Engineer: This site mixes exposed hydrocarbon with charged and polar groups, so a binder has to cover the greasy parts without stranding a charge away from water. The target is small ribosomal subunit protein eS24 from the TACK group of archaea, and the binder is a nanobody.

Target sequence: MKVNIISKEQNPLLKRREVKFCVDHSDMGGTPSRVQVSKQLASMLSAKSELVFVKNMTTKTGSMSANGEATVYDTMEQAKLMEPQHVLDRNKAPEKPEESKAPEEQPKEETSEEA

Starting nanobody: QVQLQESGGGLVQAGGSLRLSCAASGNTYSIKVSGWYRQAPGKEREFVASINRGGITNYADSVKGRFTISRDNAKNTVYLQMNSLKPEDTAVYYCAVAANYDYYYHRYETYWGQGTQVTVSS

In silico complex, binder last:
């Protein structure tokens, strides 16, 4: 997978960076996950991956590429105020199954263990 | 559906002070961030200051230490206290808010006031 940044702009009203990007996934079986893309963007932007939120990705018709948008925050405090909880949840790394039986089974990502 | 009304602009001598107000009406509980932009003649609109629901503020470098943003949630009003005004601060000042988060498009709507003129004479 190759990620290209199309634009990056500071949004001082929302106190965040706003990024438009393109992903070339011709070497993959489909569009990469939000987590895979957010990790790559974090590396490219010298940001913490947990502070990078992929908002959407749309595959271009007839190509092995996708266009998308992401937001980048300086702090988790700012991110939690601006992003709805479901965006915060879906942008985390897939939770590995935990043998702990703590019931935290709010509907979230499909990769969550049943809680 | 947020409506914004600015007030408090006017003519002031350099070194003076003004306080701008922005009263919000409509769907005000959806507002997450309130702020100010300004536009001088022949220039692009530029950010001045913002304050979010958590009280986190942001300021343009050109106004840090001179301007203070605050809010009164009971009145749905945001204030910009402008001290030590300079001729370079002359502009139309616009209130802006981010509100009505769209879960389908993953974005805020931005609402703007009509602007209030601030003129700083030397």
């Amino acid at each position: 997978m190759k990620v290209n940044i199309i634009s990056k702009e500071q949004n001082p009203l929302l106190k965040r960076r706003e990024v438009k990007f393109c992903v070339d996934h011709s070497d993959m079986g489909g569009t990469p996950s939000r987590v895979q893309v957010s990790k790559q963007l974090a590396s490219m932007l010298s940001a913490k991956s947990e502070l990078v939120f992929v908002k959407n990705m749309t595959t271009k018709t007839g190509s092995m590429s996708a266009n998308g948008e992401a937001t980048v925050y300086d702090t988790m405090e700012q991110a939690k105020l601006m992003e709805p909880q479901h965006v915060l949840d879906r942008n985390k790394a897939p939770e590995k199954p935990e043998e702990s039986k703590a019931p935290e089974e709010q509907p979230k990502e499909e990769t969550s263990e049943e809680a | 559906q947020v409506q914004l009304q600015e007030s408090g602009g006017g003519l002031v001598q350099a070194g003076g002070s003004l306080r701008l107000s922005c009263a919000a009406s409509g769907n005000t509980y959806s507002i997450k961030v309130s702020g100010w932009y300004r536009q001088a003649p022949g220039k692009e609109r530029e950010f001045v200051a913002s304050i979010n629901r958590g009280g986190i503020t942001n300021y343009a470098d050109s106004v840090k230490g001179r301007f203070t943003i605050s809010r009164d949630n009971a009145k749905n009003t945001v204030y910009l206290q402008m001290n030590s005004l300079k001729p370079e601060d002359t502009a139309v000042y616009y209130c802006a808010v981010a509100a009505n988060y769209d879960y389908y498009y993953h974005r805020y709507e931005t609402y703007w006031g009509q602007g209030t003129q601030v003129t700083v004479s030397s």

How do they meet?

Analyst: All structures and binding effects here are model predictions, not experimental findings. Numbering is sequential along each chain, rather than by an antibody scheme. The binder's Val33, Tyr37 and Phe47 gather around the target's Leu13. CDR2 reaches the target's Pro12, Lys15, Glu77 and Gln78, while CDR3 meets its Lys55, Met82, Pro84 and His86. Each round is compared with the parent sequence, the best design so far.

Engineer: Is binding preserved, improved or reduced following Asn52 to Arg in CDR2?

Analyst: Greatly reduced, the model predicts. Asn52 hydrogen-bonds to the target's Gln78, whereas Arg lies against its Leu81. The binder shifts, and although Tyr37 gains the target's Pro12, Ser50 and Ile56 lose their contacts. A long, charged side chain may fit poorly beside that leucine.

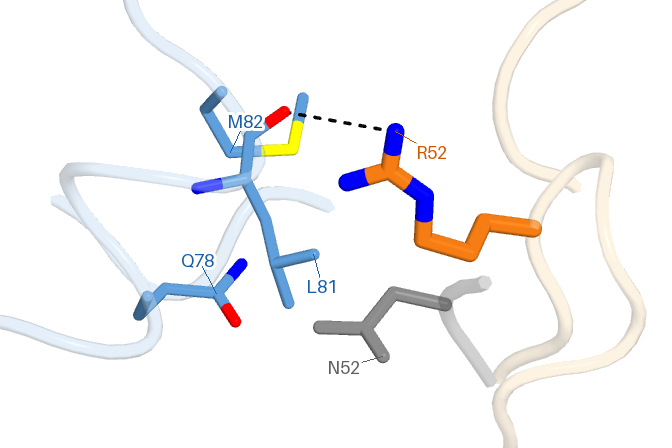
Asn52 to Arg near Gln78, Leu81 and Met82, with the old side chain gray, the new one orange and target residues blue. The close-ups each come from a single predicted structure, whose polar contacts are dashed; the description keeps to bonds found in a majority of the models.

Engineer: After Val33 to Phe in CDR1, does the binder attach better?

Analyst: No, it is predicted to attach far less well. Val33 nestles against the target's Leu13, Leu14 and Met82, and with Phe there is no reliable placement of the binder. Both are hydrophobic, so I suspect the ring is too big.

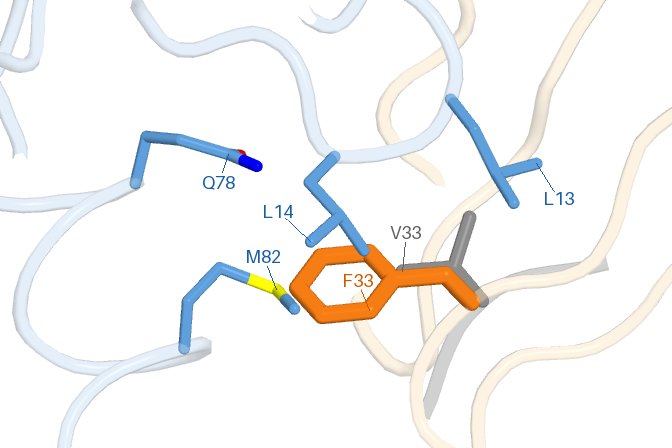
Val33 to Phe, overlaid on the parent's pose, near the target's Leu13, Leu14, Gln78 and Met82.

Engineer: Would Tyr101 to Arg in CDR3 make the binder better?

Analyst: Probably not; it looks far worse in the prediction. Tyr101 rests on the target's Pro84, but Arg finds no lasting partner. The binder moves, gaining contacts at the target's Leu14 and His86 while losing hydrogen bonds to Pro12 and Gln78. Aromatic rings stack well on proline, which may be what Arg cannot replace.

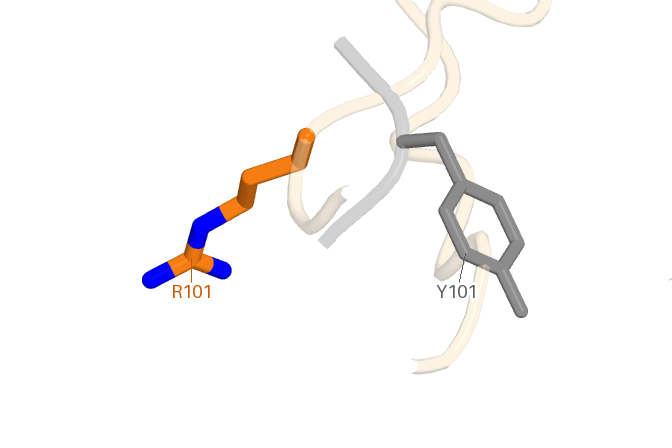
Tyr101 to Arg, with the old binder overlaid on the new pose and no target residue close enough to draw.

Engineer: Does the Thr57 to Asp variant, in CDR2, bind more tightly than the parent sequence?

Analyst: No, about as tightly by prediction, so Thr stays. Its backbone hydrogen-bonds to the target's Lys15, while Asp only grazes that residue. No salt bridge appears despite the opposite charges.

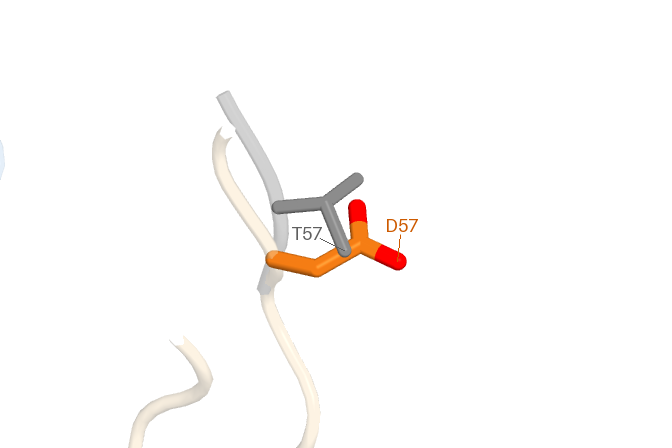
Thr57 to Asp, with no target residue close enough to draw.

Engineer: What happens to binding with Ile56 to Thr in CDR2, plus Tyr101 to Leu and His106 to Asn in CDR3?

Analyst: Predicted binding falls sharply. In the parent sequence these residues touch the target's Glu77, Pro84 and Lys55, respectively. The variant's placement is uncertain, and I cannot separate the replacements' effects.

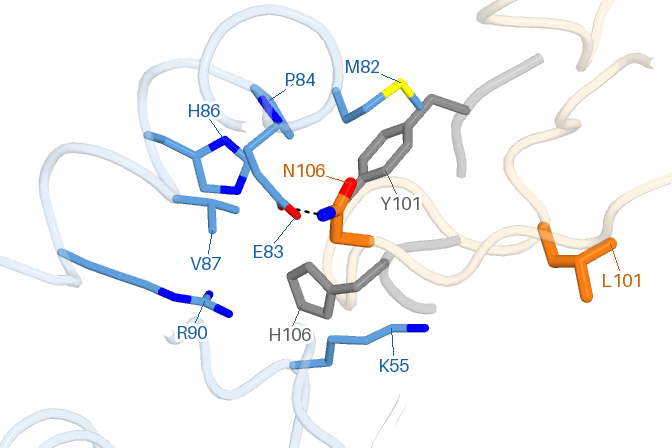
His106 to Asn and Tyr101 to Leu, with target residues including Lys55, Pro84, His86 and Arg90.

Engineer: Does it attach better with Ser34 to Gly in CDR1, plus Tyr101 to Asp and Tyr108 to Phe in CDR3?

Analyst: No, far less well in the model, with no dependable pose. Ser34 only brushes the target's Leu13, Tyr101 covers Pro84, and Tyr108 touches Met82 and hydrogen-bonds to its backbone. Losing the ring at 101 could contribute, but nothing isolates it.

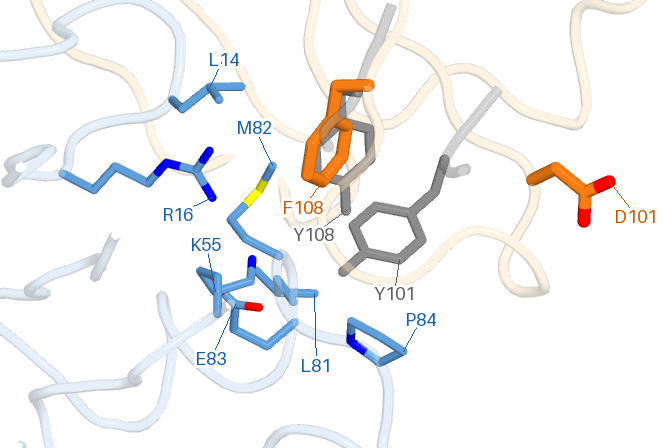
Tyr108 to Phe and Tyr101 to Asp, overlaid on the parent's pose, with target residues including Leu14, Met82 and Pro84.

Engineer: Would Lys32 to Gly in CDR1, with Ile56 to Val and Tyr101 to Leu, help?

Analyst: Probably not; the prediction is far worse. The old residues meet the target at Leu81 and Met82, faintly, and at Glu77 and Pro84. None of the new ones holds a contact. The binder shifts much as it does with Arg101, which hints that the tyrosine helps set its orientation.

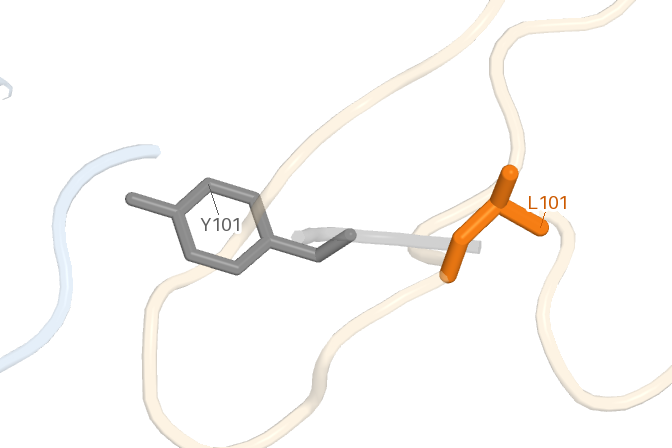
Tyr101 to Leu, with the old binder overlaid on the new pose and no target residue close enough to draw.

Engineer: With Asn52 to Pro and Gly54 to Asn in CDR2, plus Tyr108 to Phe, is binding tighter?

Analyst: Yes, it is predicted to be tighter, and this becomes the parent sequence. Pro52 gives up the hydrogen bond to the target's Gln78 and settles against Leu81, as does Asn54, where Gly hardly reached. Phe108 loses the bond to the target's Met82 backbone and only skims Leu14 and Met82.

Elsewhere, the binder's Tyr37, Asn58 and Tyr105 gain hydrogen bonds to Leu13, Lys15 and Asn56, respectively, while Ser50 and Ile56 lose contacts. Compact, nonpolar proline may suit Leu81, but the credit belongs to the set.

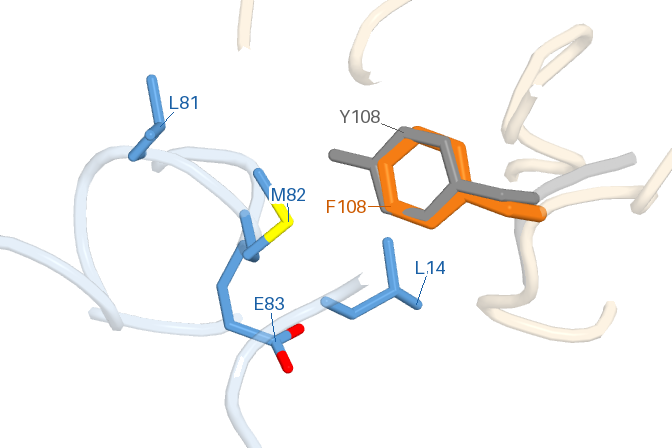
Tyr108 to Phe near the target's Leu14, Leu81, Met82 and Glu83.

Engineer: Does Ser50 to Val in CDR2 preserve, improve or reduce binding?

Analyst: It greatly reduces predicted binding. Ser50 now just brushes the target's Leu13, and with Val the model finds no convincing pose. A greasier neighbour for leucine sounds sensible, but there may be no room for a branched side chain.

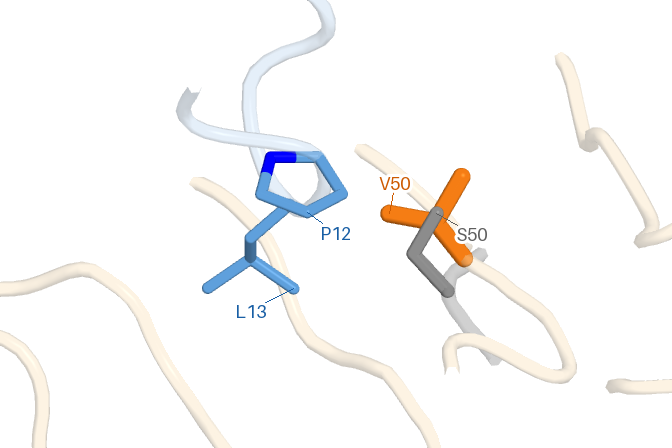
Ser50 to Val beside the target's Pro12 and Leu13.

Engineer: Does the binder attach better after Pro52 to Asp, Asn54 to Ala and Tyr101 to Trp?

Analyst: No, it is expected to attach far less well, and its position is unresolved. The replacements alter both CDR2 residues lying on the target's Leu81 and enlarge the ring at its Pro84. A carboxylate beside leucine could be costly, though Trp might also crowd its site.

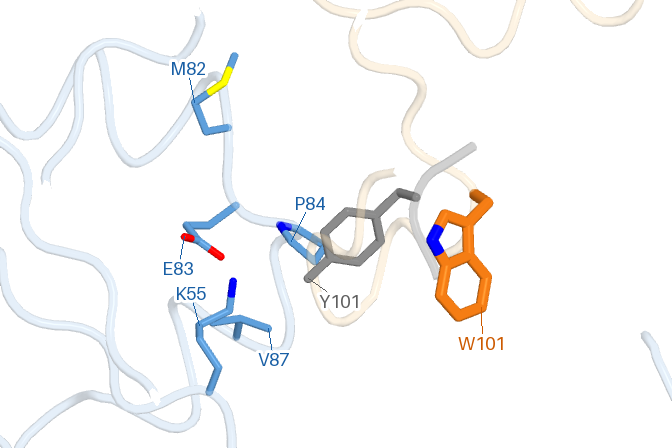
Tyr101 to Trp, overlaid on the parent's pose, with target residues including Met82, Pro84 and Val87.

Engineer: Would Ser50 to Thr make a better binder?

Analyst: Probably not; it looks far worse in the model. Thr makes fuller contact with the target's Leu13 than Ser does, and Phe108 gains Leu14, but the framework's Phe47 loses Leu13. Thr keeps the hydroxyl and branches like Val, so bulk seems the shared problem. An added contact can come at a neighbour's expense.

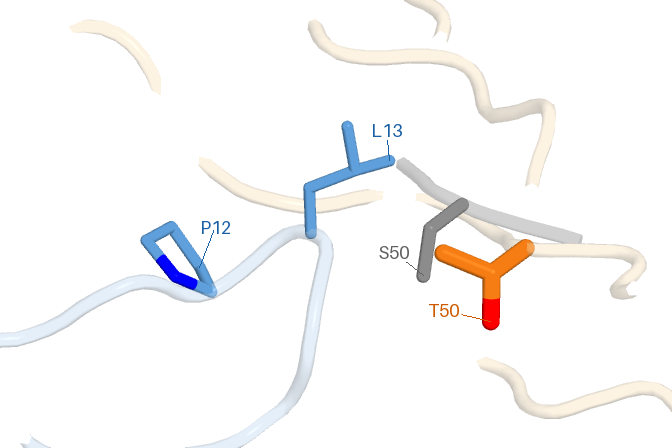
Ser50 to Thr beside the target's Pro12 and Leu13.

Engineer: Is binding tighter with Gly35 to Arg in CDR1, Pro52 to Trp and Phe108 to Tyr?

Analyst: No, far weaker by prediction, without a trustworthy pose. Gly35 sits at the edge of the target's Leu13, Pro52 against Leu81, and Phe108 loosely by Leu14 and Met82. Every replacement adds bulk, so crowding is plausible, though I cannot say where.

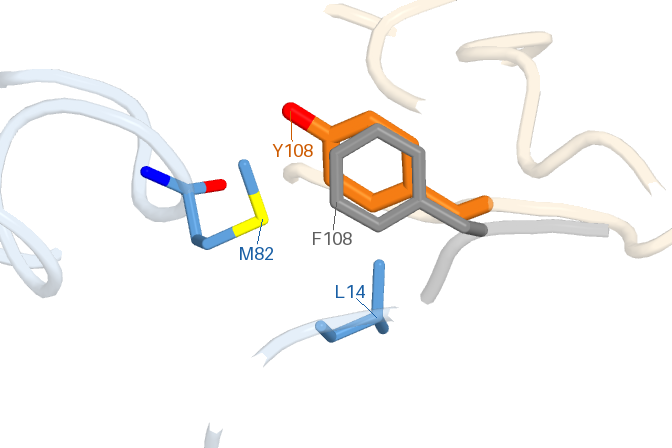
Phe108 to Tyr, overlaid on the parent's pose, near the target's Leu14 and Met82.

Engineer: How does binding respond to Asn58 to Gly in CDR2, with Tyr105 to Phe and Phe108 to Pro in CDR3?

Analyst: The model predicts a steep drop and cannot place the binder reliably. Gly removes the side chain that meets the target's Lys15. Tyr105 bonds to the target's Asn56 through its backbone, which Phe retains, while Pro could bend CDR3 near Leu14 and Met82. The cause remains open.

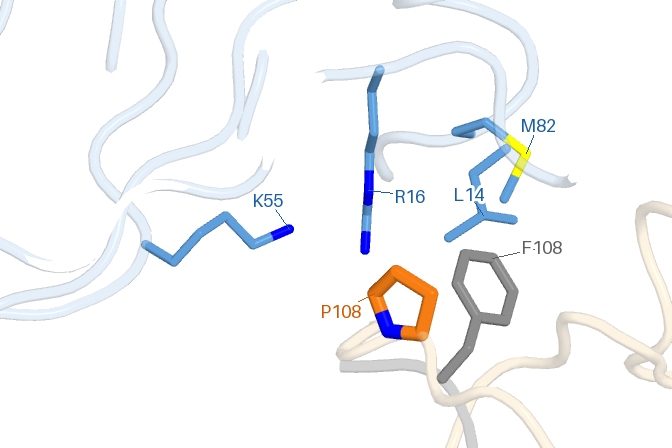
Phe108 to Pro near the target's Leu14, Arg16, Lys55 and Met82.

Engineer: Is attachment better after Ser34 to Gly and Gly35 to Ser in CDR1, plus Tyr103 to Lys in CDR3?

Analyst: No, predicted attachment is far poorer, with no clear pose. Ser34 and Gly35 lie at the fringe of the target's Leu13, and Tyr103 leans on its His86. Trading that ring for a flexible, charged chain may hurt, as may disturbing CDR1.

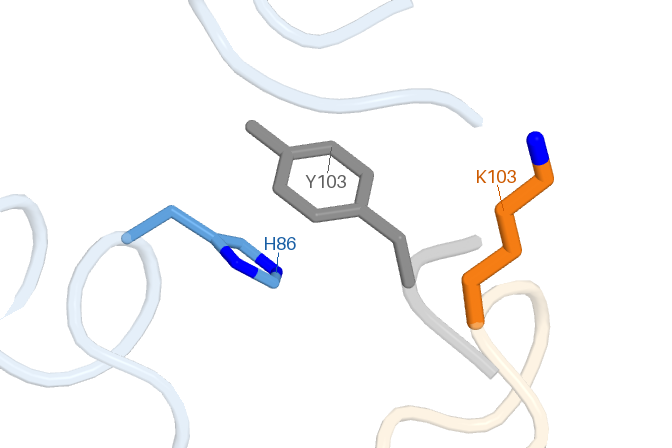
Tyr103 to Lys beside the target's His86.

Engineer: Would His106 to Glu in CDR3 improve the binder?

Analyst: Probably, yes; predicted binding improves, and Glu106 joins the parent sequence. Here His106 touches the target's Lys55, His86 and Arg90, hydrogen-bonding to Lys55 and Arg90. Glu still lies against Lys55, bonds to the target's Asn56 backbone and forms a salt bridge with Arg90. The binder's Tyr104 takes over from Tyr105 in bonding to Asn56, and Asn58 loses its hydrogen bond to Lys15. With only one replacement, the likely explanation is a negative charge well placed between basic residues.

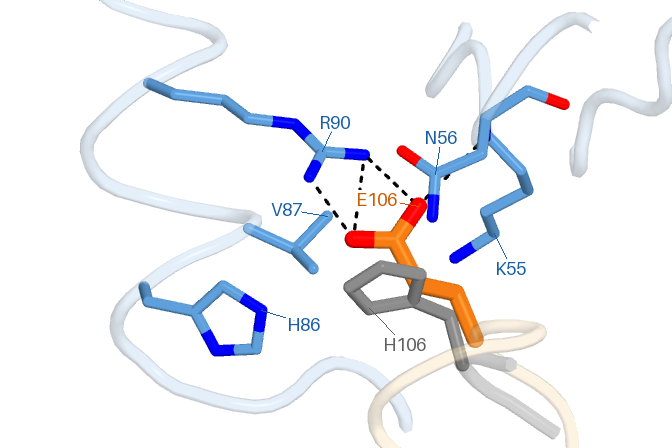
His106 to Glu among the target's Lys55, Asn56, His86, Val87 and Arg90.

Engineer: Does it bind more tightly with Ser50 to Tyr, plus Ala98 to Phe and Tyr103 to Phe in CDR3?

Analyst: No, far less tightly in the prediction, and the pose is doubtful. Ser50 borders the target's Pro12 and Leu13, Ala98 touches Leu14, and Tyr103 covers Pro84 and His86. I suspect the rings replacing small residues more than the lost hydroxyl, but that is inference.

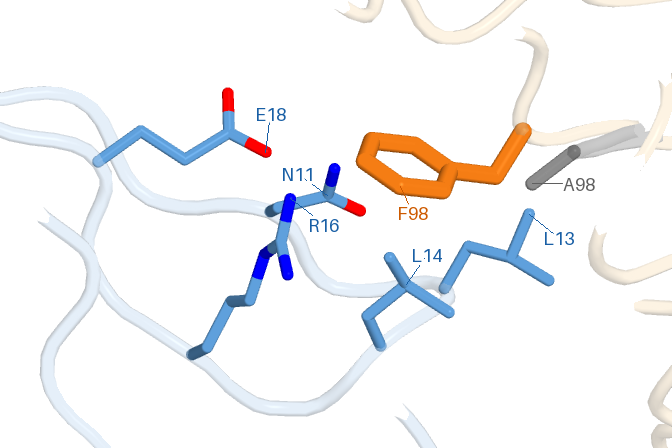
Ala98 to Phe, with target residues including Leu13, Leu14 and Arg16.

Engineer: Is binding preserved, improved or reduced by returning Asn54 to Gly?

Analyst: Roughly preserved, the model suggests, and Asn stays. Contact with the target's Leu81 fades at this position, while the binder's Lys32 gains Met82. Asn54 therefore seems dispensable here, and may have contributed little when it arrived with Pro52 and Phe108.

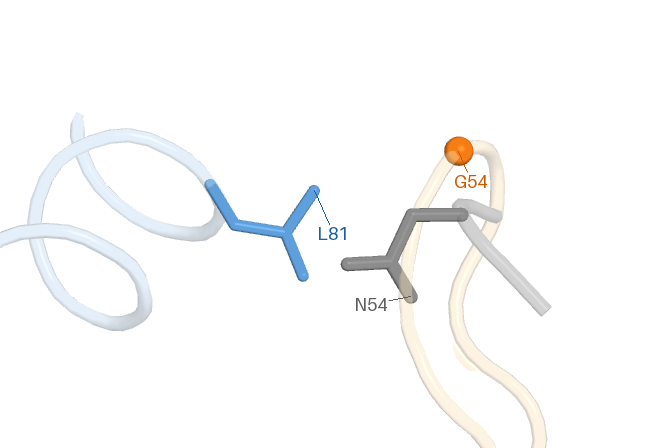
Asn54 to Gly beside the target's Leu81.

Engineer: Does it attach better when Asn54 to Gly comes with Ile56 to Thr and, in CDR3, Asn100 to Leu?

Analyst: No, far less well by prediction, with no settled placement. Asn54 touches the target's Leu81, but Gly alone is tolerated, which points to the other replacements or the combination. Neither Ile56 nor Asn100 holds a lasting target contact, so contacts do not explain the loss.

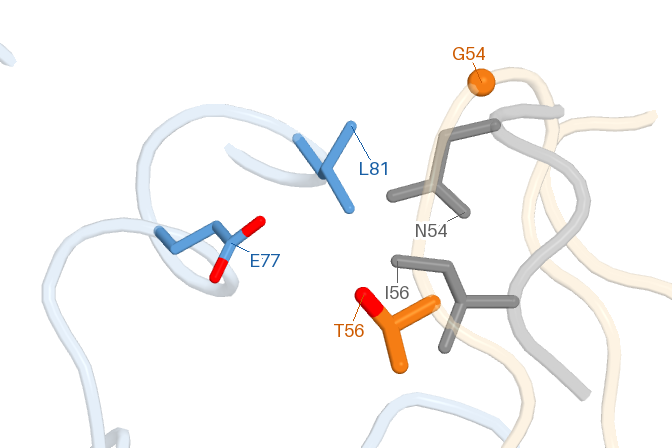
Asn54 to Gly and Ile56 to Thr near the target's Glu77 and Leu81.

Engineer: Would Ala98 to Arg make the binder better?

Analyst: Probably not; it is predicted to be far worse, and no credible pose emerges. Ala98 fits against the target's Leu14. Arg brings bulk and charge to that hydrophobic spot, close to the target's Arg16. Together with the Phe variant, this suggests that space is limited.

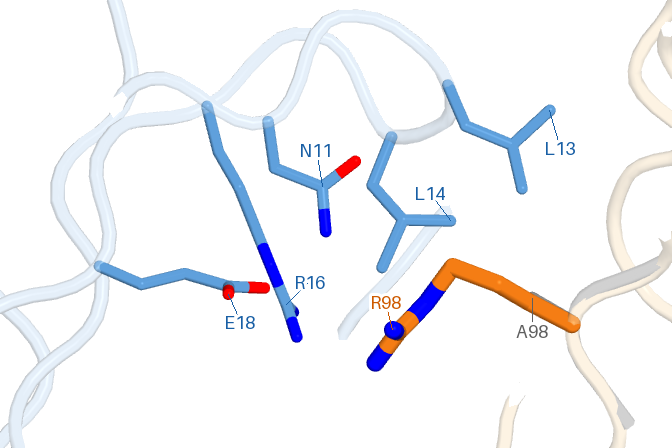
Ala98 to Arg, overlaid on the parent's pose, with target residues including Leu13, Leu14, Arg16 and Glu18.

Engineer: Which design is best overall?

Analyst: The one carrying Asn52 to Pro, Gly54 to Asn, His106 to Glu and Tyr108 to Phe. Its predicted binding is far better than the starting nanobody's, and its interface is modelled with confidence.

Final sequence: QVQLQESGGGLVQAGGSLRLSCAASGNTYSIKVSGWYRQAPGKEREFVASIPRNGITNYADSVKGRFTISRDNAKNTVYLQMNSLKPEDTAVYYCAVAANYDYYYERFETYWGQGTQVTVSS

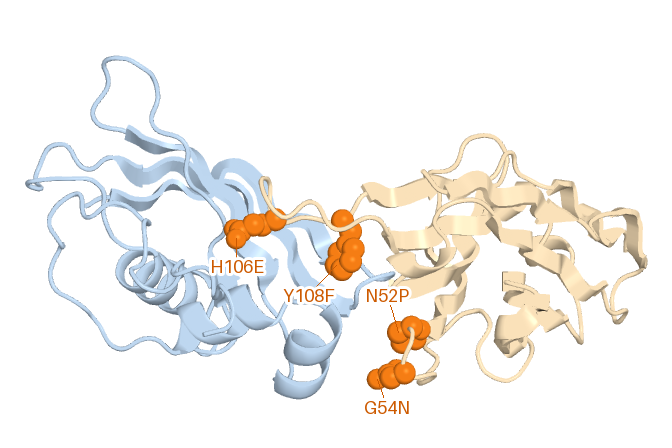
The final complex, with the target pale blue, the binder pale orange and side chains that differ from the start as orange spheres.

Engineer: What does this target want from a binder?

Analyst: The predictions favor a close hydrophobic fit around the target's Pro12, Leu13, Leu14 and Met82, supplied by the binder's Val33, Tyr37, Phe47 and Ala98, with a small Ser50 alongside. They favor compact Pro52 at the target's Leu81, though it never appears as a lone replacement, and the rings of Tyr101 and Tyr103 over Pro84 and His86.

Polar partners complete the interface. The binder's Glu106 pairs with Arg90, its Arg107 with Glu69, and its Tyr104 backbone with Asn56, while Asn58 rests against Lys15. Binder positions 54 and 57 tolerate the alternatives tried. The predictions argue against extra bulk at 33, 50 and 98, against Arg at 52, and against giving up Tyr101. Added charge looks most useful where it can reach an opposite charge, as at 106.